Student: The target is a homeodomain-like domain protein from Thermaceae, possibly just one domain of it: MSRRIAPIDWAESAEELEELYRREKHLERRKRLQAMWLVRRGKEAQEAAKKVGIGRKTLSRWLGWYRAGGSKSAEPGWMKANSWN

The starting binder is a nanobody: QVQLVEYGGGSVQAGGYLRLSCVASGSISRIRAYGWYRQAPGKERELVASILLGIGPSYADSVKGRFTISRDNAKNTVYLQMNSLKPEDTAVYYCAAARGLSGTGAYWGQGTQVTVSS

Computed backbone of the complex, before any changes:
Amino acid sequence: MSRRIAPIDWAESAEELEELYRREKHLERRKRLQAMWLVRRGKEAQEAAKKVGIGRKTLSRWLGWYRAGGSKSAEPGWMKANSWN
Amino acid sequence: QVQLVEYGGGSVQAGGYLRLSCVASGSISRIRAYGWYRQAPGKERELVASILLGIGPSYADSVKGRFTISRDNAKNTVYLQMNSLKPEDTAVYYCAAARGLSGTGAYWGQGTQVTVSS
């Protein structure tokens, strides 16, 4: 049974995402970069979400914001006060 | 193709606050990162804060806990809330937008002056 996600027009190579991931010290940002890297390498979205310890819907939201596909919606984690400070 | 316009600069006393806005227009659908940079006289332009879409914000150590970057996708606007301002924050602040998470292909605004007096 396959899971479908909208195609992603990546600006980065898998190697560029890997480098960003390896340099990131902030735990939540590092998790998100890891998920992006795994998907960029071709891992199925459900498998990538499982590897980083998140729900499939959470990964879909992150990918949607990367695509700018959430362009008409506020991004919850970033539009809320200081959850990242 | 991408136009960025900064608003909200001005003069305040130390300990004060300002909120900068950067309105993006044009071909913005493939932008993956926004950032605020600053340049003080005689110094190199430095990254202050950035938002990587899908990833989240990051801050220079000198502003952590005082500055907050945020984005309103519906308005294509990026903000910088600057609290507890210090004279060392005096600079021209620039908004930048890039097609890649690492900052490649950046577009720049014209800048807005922030002056913090003691």

Numbering runs sequentially along each chain, without an antibody scheme. How do the two meet?

Tutor: Every structure and binding effect here is computed rather than measured. From the binder's CDR2 loop, Ile55 rests against target Arg29, Arg32, Leu33 and Met36. In CDR1, binder Arg30 forms a salt bridge with target Asp9, and binder Arg32 hydrogen-bonds to the backbone of target Asp9 and Tyr66. In CDR3, Leu101 lies against target Glu12, Leu20 and Tyr66.

Student: Call the best design so far the parent, and name changes by binder position. Which is predicted to bind more tightly, Gly54Asp + Gly56Tyr or the parent?

Tutor: The parent, by a wide margin. Binder Gly54 sits lightly against target Arg32, Met36, Trp62, Trp65 and Tyr66, and Gly56 grazes target Arg29 and Trp78. The variant has no reliable binding pose. Side chains may crowd this close approach or restrict the loop's shape, but either change could be responsible.

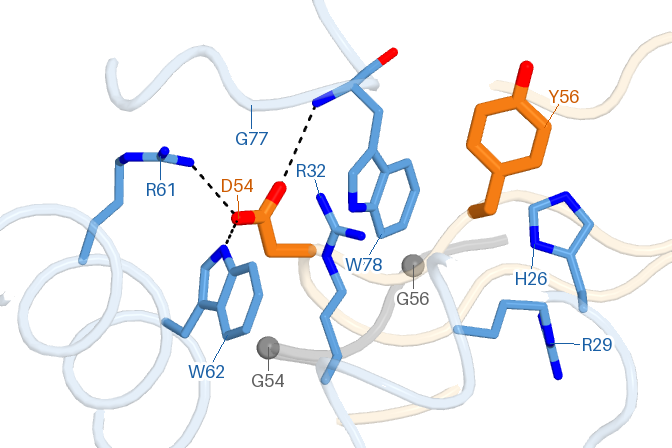
Gly54Asp + Gly56Tyr near target Arg29, Arg32, Trp62 and Trp78, with old side chains gray, new ones orange and target residues blue. Dashes in these pictures mark polar contacts in a single prediction; the text goes by what most predictions agree on, which may be fewer bonds.

Student: If Pro57Glu is the only difference, does binding stay the same?

Tutor: No, it is predicted to decrease. Glutamate keeps the backbone hydrogen bond to target Arg29 but loses proline's packing on target Trp84. The binder shifts, and its Arg32 lets go of target Asp9. Proline's ring probably offers a nonpolar surface and stiffness that glutamate lacks.

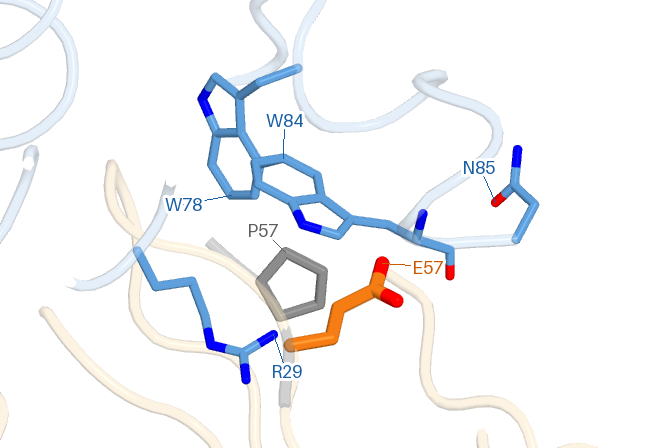
Pro57Glu beside target Arg29 and Trp84.

Student: How does Arg30Tyr change affinity?

Tutor: It lowers predicted affinity sharply, leaving no dependable pose. Neutral tyrosine cannot replace arginine's salt bridge with target Asp9, which suggests that this charge pair helps position the starting binder.

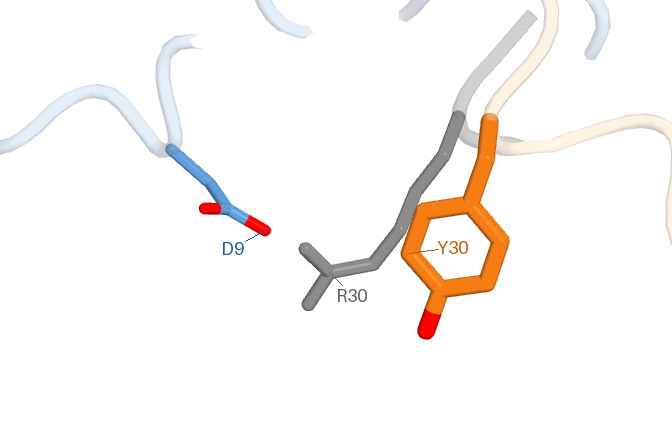
Arg30Tyr beside target Asp9.

Student: Does Leu52Ile + Leu53Val tend to improve or spoil binding?

Tutor: It spoils predicted binding badly, with no convincing pose. Binder Leu52 has no stable target contact, and Leu53 only brushes target Trp65 and Tyr66, so lost contacts explain little. Both replacements branch next to the backbone, which might disturb CDR2.

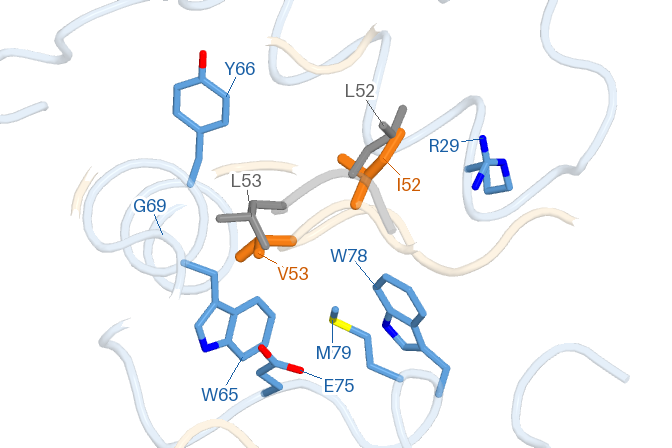
Leu52Ile + Leu53Val near target Arg29, Trp65 and Tyr66.

Student: Would you expect Leu52Ile alone to loosen the hold?

Tutor: Yes, the modelled hold loosens greatly, again without a reliable pose. This change could account for the previous result without Leu53Val. Since Leu52 makes no lasting target contact, I infer that its shape supports the binder's own loop.

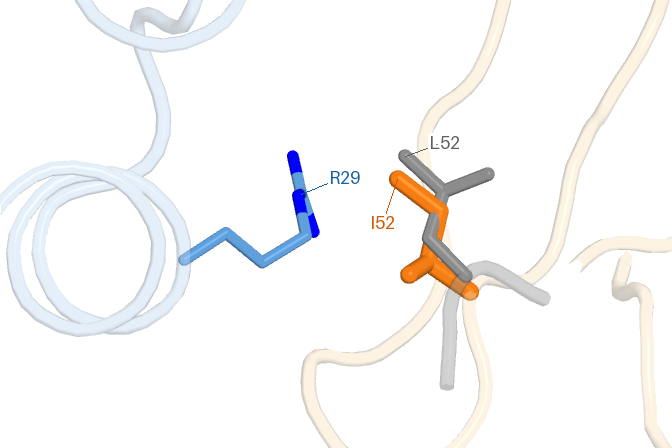
Leu52Ile near target Arg29.

Student: True or false: Ile55Met + Tyr59His boosts affinity.

Tutor: False; predicted affinity falls steeply, and no trustworthy pose emerges. Binder Ile55 fits against target Leu33, Met36 and the arginines Arg29 and Arg32, while Tyr59 just reaches target Asn85. Flexible methionine may fill that patch poorly, though histidine could share the blame.

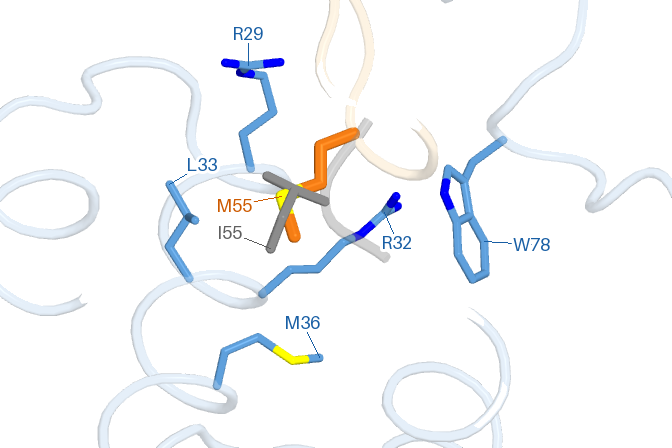
Ile55Met near target Arg29, Arg32, Leu33 and Met36.

Student: Between Arg30Pro + Ile51Phe + Pro57Lys and the parent, which binds more tightly?

Tutor: The parent is predicted to. Pro30 gives up the salt bridge to target Asp9 and only skims target Arg67 through Gly69. With the binder repositioned, Phe51 gains packing on target Glu75. Lys57 keeps the backbone bond to target Arg29 but leans on Ala81 instead of Trp84. The new contacts apparently do not repay the losses.

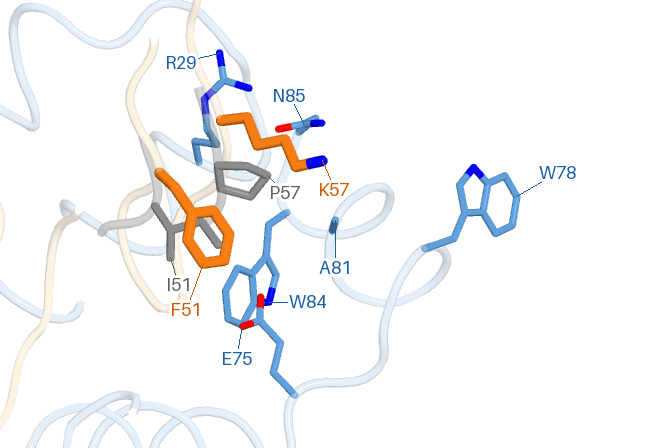
Ile51Phe + Pro57Lys near target Arg29, Glu75, Ala81 and Trp84.

Student: With Leu52Met as the sole difference, is binding unchanged?

Tutor: No, computed binding drops heavily. Neither side chain holds a target contact, yet the pose moves. Binder Ile31 and Gly54 gain backbone bonds to target Gly70 and Arg32, respectively, while binder Arg32 loses target Asp9 and Ile55 loses target Met36. As with isoleucine, the cause seems indirect, perhaps altered loop support.

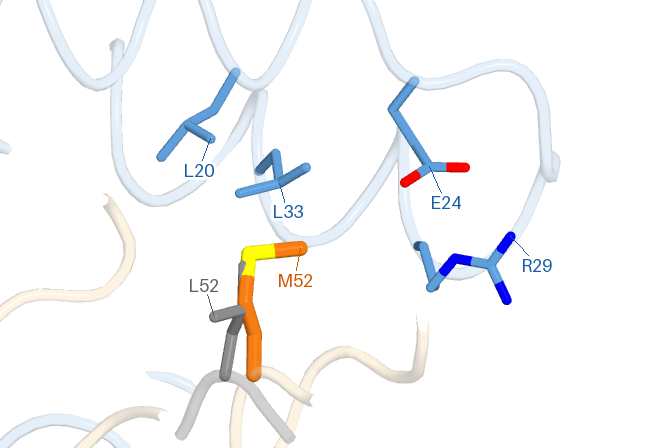
Leu52Met near target Leu20, Glu24, Arg29 and Leu33.

Student: What does Pro57Glu + Ser58Tyr + Gly100Arg do to affinity?

Tutor: It raises predicted affinity, and this variant becomes the parent. Where Ser58 hardly reached target Arg29, tyrosine packs against and hydrogen-bonds to both Arg29 and Glu24. Where Gly100 grazed target Ala11 and Glu12, arginine lies on Ala11, bonds to its backbone and forms a salt bridge with target Glu16. Glu57 retains the backbone bond to target Arg29. The pose also shifts, adding binder Ile28 packing on target Gly70 and an Ile55 backbone bond to target Arg32.

Pro57Glu was unfavorable alone, so the other changes probably supply the gain, though their shares are unknown.

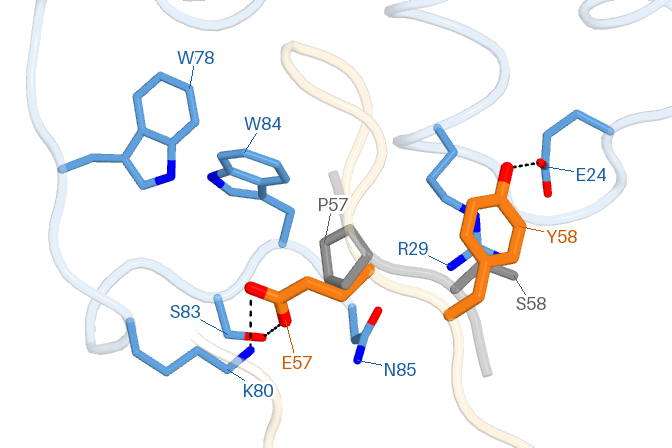
Pro57Glu + Ser58Tyr near target Glu24, Arg29 and Trp84.

Student: Does Ser29Asn + Leu53Arg help or harm binding?

Tutor: It harms predicted binding. Arg53 trades leucine's packing on target Gly69 for packing on Trp65 and Tyr66 and a salt bridge to Glu75. Asn29, like serine, only skirts the target. But the binder moves, so its Ile28 leaves target Gly70 and its Arg100 loses the bond to target Ala11. A new salt bridge can come with losses elsewhere.

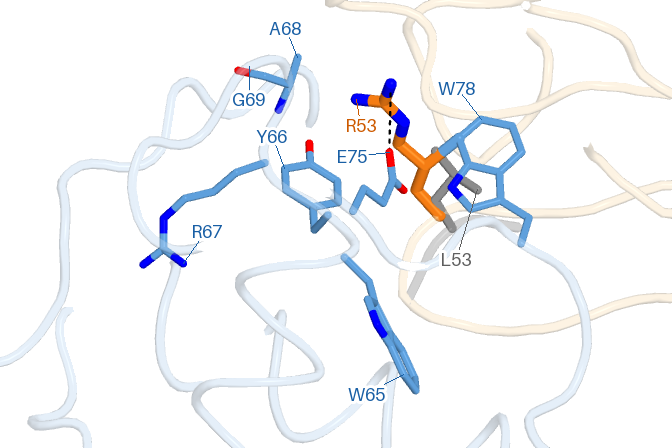
Leu53Arg near target Trp65, Tyr66, Gly69 and Glu75.

Student: Would Leu53Ile + Arg99Glu loosen the hold?

Tutor: No, the modelled hold tightens, and both changes carry forward into the new parent. Ile53 packs on target Gly69 as leucine did, and position 99 remains at the fringe of target Ala11 and Glu12. Binder Ile31 gains a backbone bond with target Gly70, while binder Arg32 loses target Asp9 and Ile55 loses target Met36. These contacts do not clearly explain the gain.

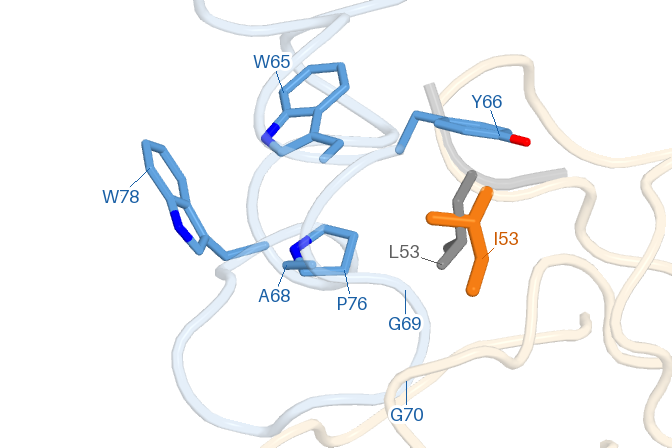
Leu53Ile near target Trp65, Tyr66 and Gly69.

Student: True or false: Gly54Ser + Ile55Leu increases affinity.

Tutor: False; computed affinity goes far down. Ser54 adds hydrogen bonds to target Arg32 and the backbone of Trp62 and Tyr66. Leu55 keeps isoleucine's packing partners but loses its backbone bond to target Arg32. Binder Arg32 also loses a bond to target Tyr66, and Leu101 leaves target Leu20. A hydroxyl may be costly to bury here, or leucine may fit poorly.

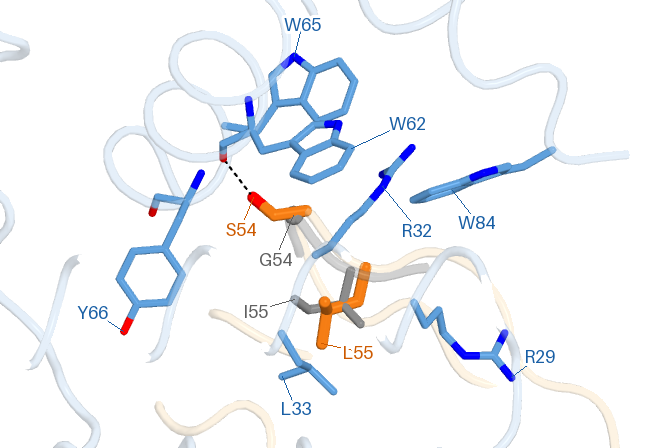
Gly54Ser + Ile55Leu near target Arg32, Leu33, Trp62 and Tyr66.

Student: Which binds more tightly, the parent or Ile28Arg + Gly54Leu + Gly56Ile?

Tutor: The parent, by far, in the predictions. Binder Ile28 packs on target Gly70 and shares a backbone bond with it, while both glycines lie close to target Arg32. The variant finds no credible pose. Crowding at the former glycines is plausible, although Arg28 may contribute.

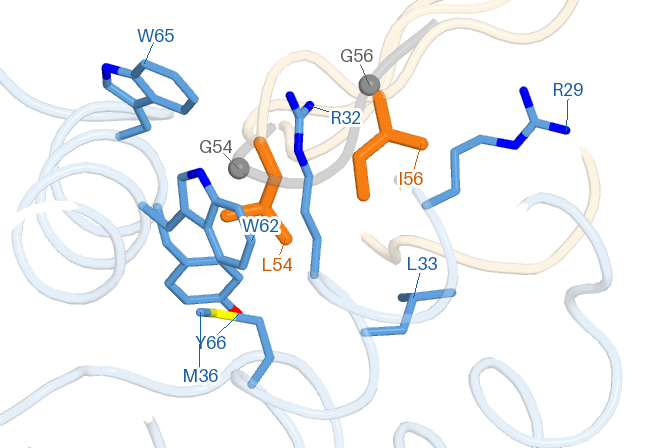
Gly54Leu + Gly56Ile near target Arg29, Arg32, Trp62 and Tyr66.

Student: If only Ile31Asn + Ile55Thr differs, does binding hold steady?

Tutor: No, it is predicted to decrease greatly. Asn31 preserves the backbone bond with target Gly70. Thr55 still touches target Arg29 and Leu33 but loses both packing and hydrogen bonding with target Arg32, perhaps because it is smaller and more polar. As the pose shifts, binder Ser29 takes over Ile28's bond with target Gly70, and framework Arg71 loses its bond to target Gly69.

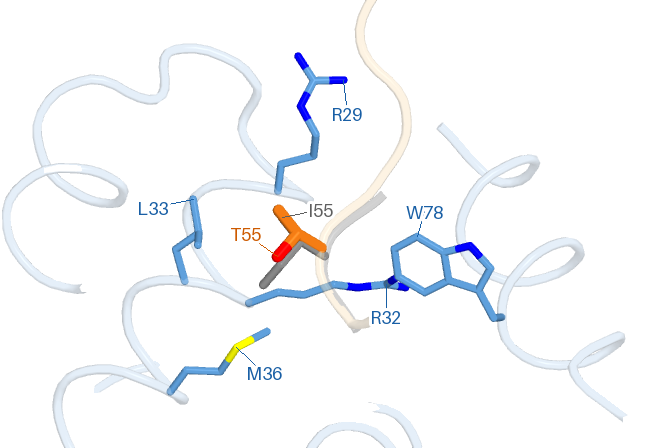
Ile55Thr near target Arg29, Arg32 and Leu33.

Student: How does Ile31His + Glu99Lys affect affinity?

Tutor: It lowers the predicted affinity. His31 loses the backbone bond with target Gly70 and merely brushes Gly69, and binder Ile28 also comes away from Gly70. Lys99 stays peripheral, like glutamate. Binder Arg32 regains target Asp9 and Arg100 packs on target Glu16, but that seems too little to offset CDR1's lost contacts.

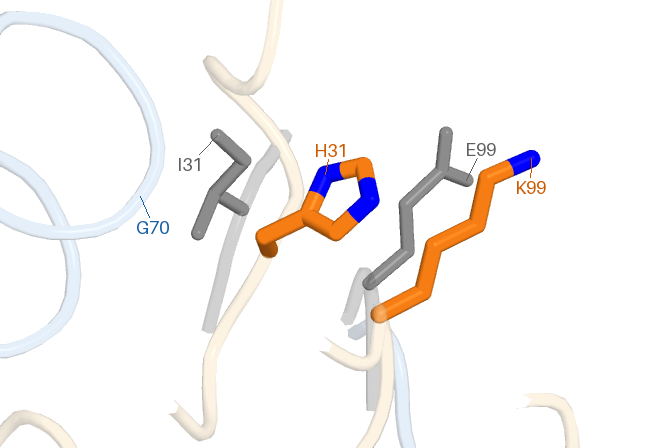
Ile31His + Glu99Lys, with target Gly70.

Student: Does Gly54Ala tend to improve or spoil binding?

Tutor: It improves predicted binding, giving a new parent. Where glycine made only glancing contact, alanine packs on target Trp65 and Tyr66, and its backbone bonds to target Arg32. This comes despite binder Ile55 losing its bond to that arginine and Leu101 leaving target Leu20. A methyl group probably fills a small space by the aromatic rings. Aspartate, serine and leucine may be too polar or bulky, though each came with other changes.

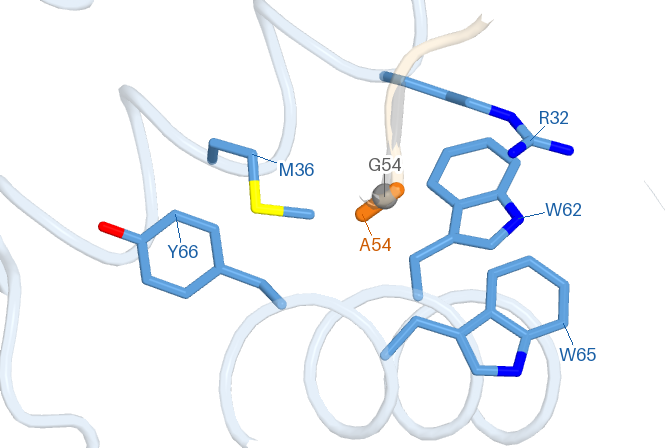
Gly54Ala near target Arg32, Trp65 and Tyr66.

Student: Would you expect Ala54Gly + Tyr58Ser + Glu99Arg to loosen the hold?

Tutor: Yes, the predicted hold is much looser, so the parent stays. Gly54 gives up alanine's aromatic packing and backbone bond, Ser58 loses tyrosine's grip on target Glu24 and Arg29, and position 99 remains marginal. Binder Arg30 recovers its salt bridge to target Asp9 and Ile55 returns to target Met36, without making up the loss. That fits useful roles for Ala54 and Tyr58, without separating them.

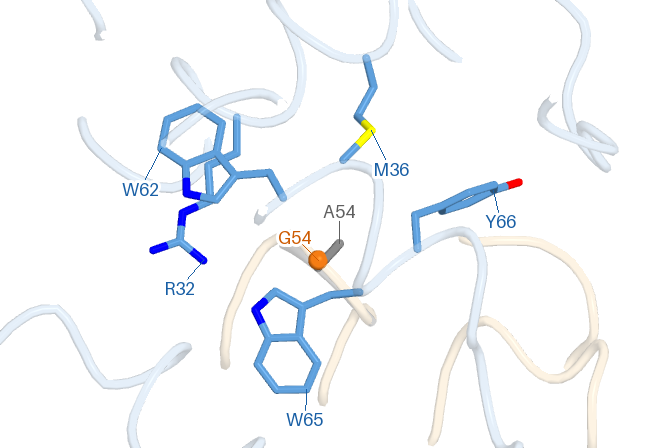
Ala54Gly near target Arg32, Trp65 and Tyr66.

Student: Which design is best overall?

Tutor: The one with Leu53Ile + Gly54Ala + Pro57Glu + Ser58Tyr + Arg99Glu + Gly100Arg. It is predicted to bind far better than the start, with a confidently modelled interface.

Its sequence is: QVQLVEYGGGSVQAGGYLRLSCVASGSISRIRAYGWYRQAPGKERELVASILIAIGEYYADSVKGRFTISRDNAKNTVYLQMNSLKPEDTAVYYCAAAERLSGTGAYWGQGTQVTVSS

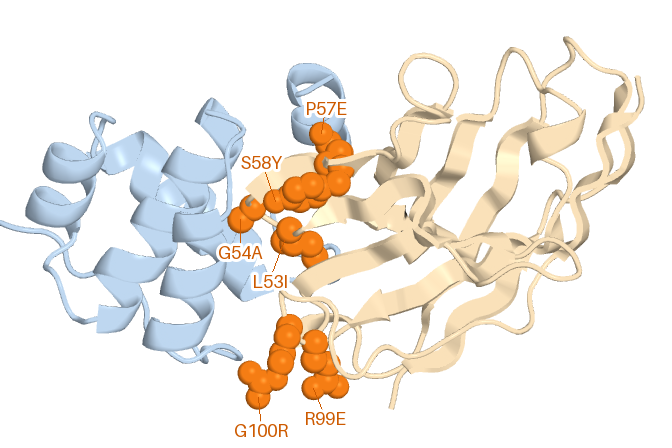
The final complex, with the target pale blue, the binder pale orange and side chains that differ from the start as orange spheres.

Student: What does this target want from a binder?

Tutor: The predictions favor a closely fitted CDR2: a small nonpolar alanine at 54 against target Trp65 and Tyr66, isoleucine at 55 against target Arg29, Arg32 and Leu33, and a tyrosine at 58 that both packs and hydrogen-bonds with target Glu24 and Arg29. The binder's backbone at 57 also bonds to target Arg29.

Around that, they favor nonpolar Ile28 and Ile53 against target Gly70 and Gly69, and binder Arg32 bonding to target Tyr66. In CDR3, positively charged Arg100 pairs with target Glu16, while Leu101 covers target Glu12 and Tyr66.

They disfavor replacing binder Leu52, even with similar side chains. Variants with bulky residues at 54 and 56, or without isoleucine at 31 or 55, also fare poorly, though that evidence comes from combined changes. Extra hydrogen bonds or salt bridges are no sure gain when the surrounding fit suffers.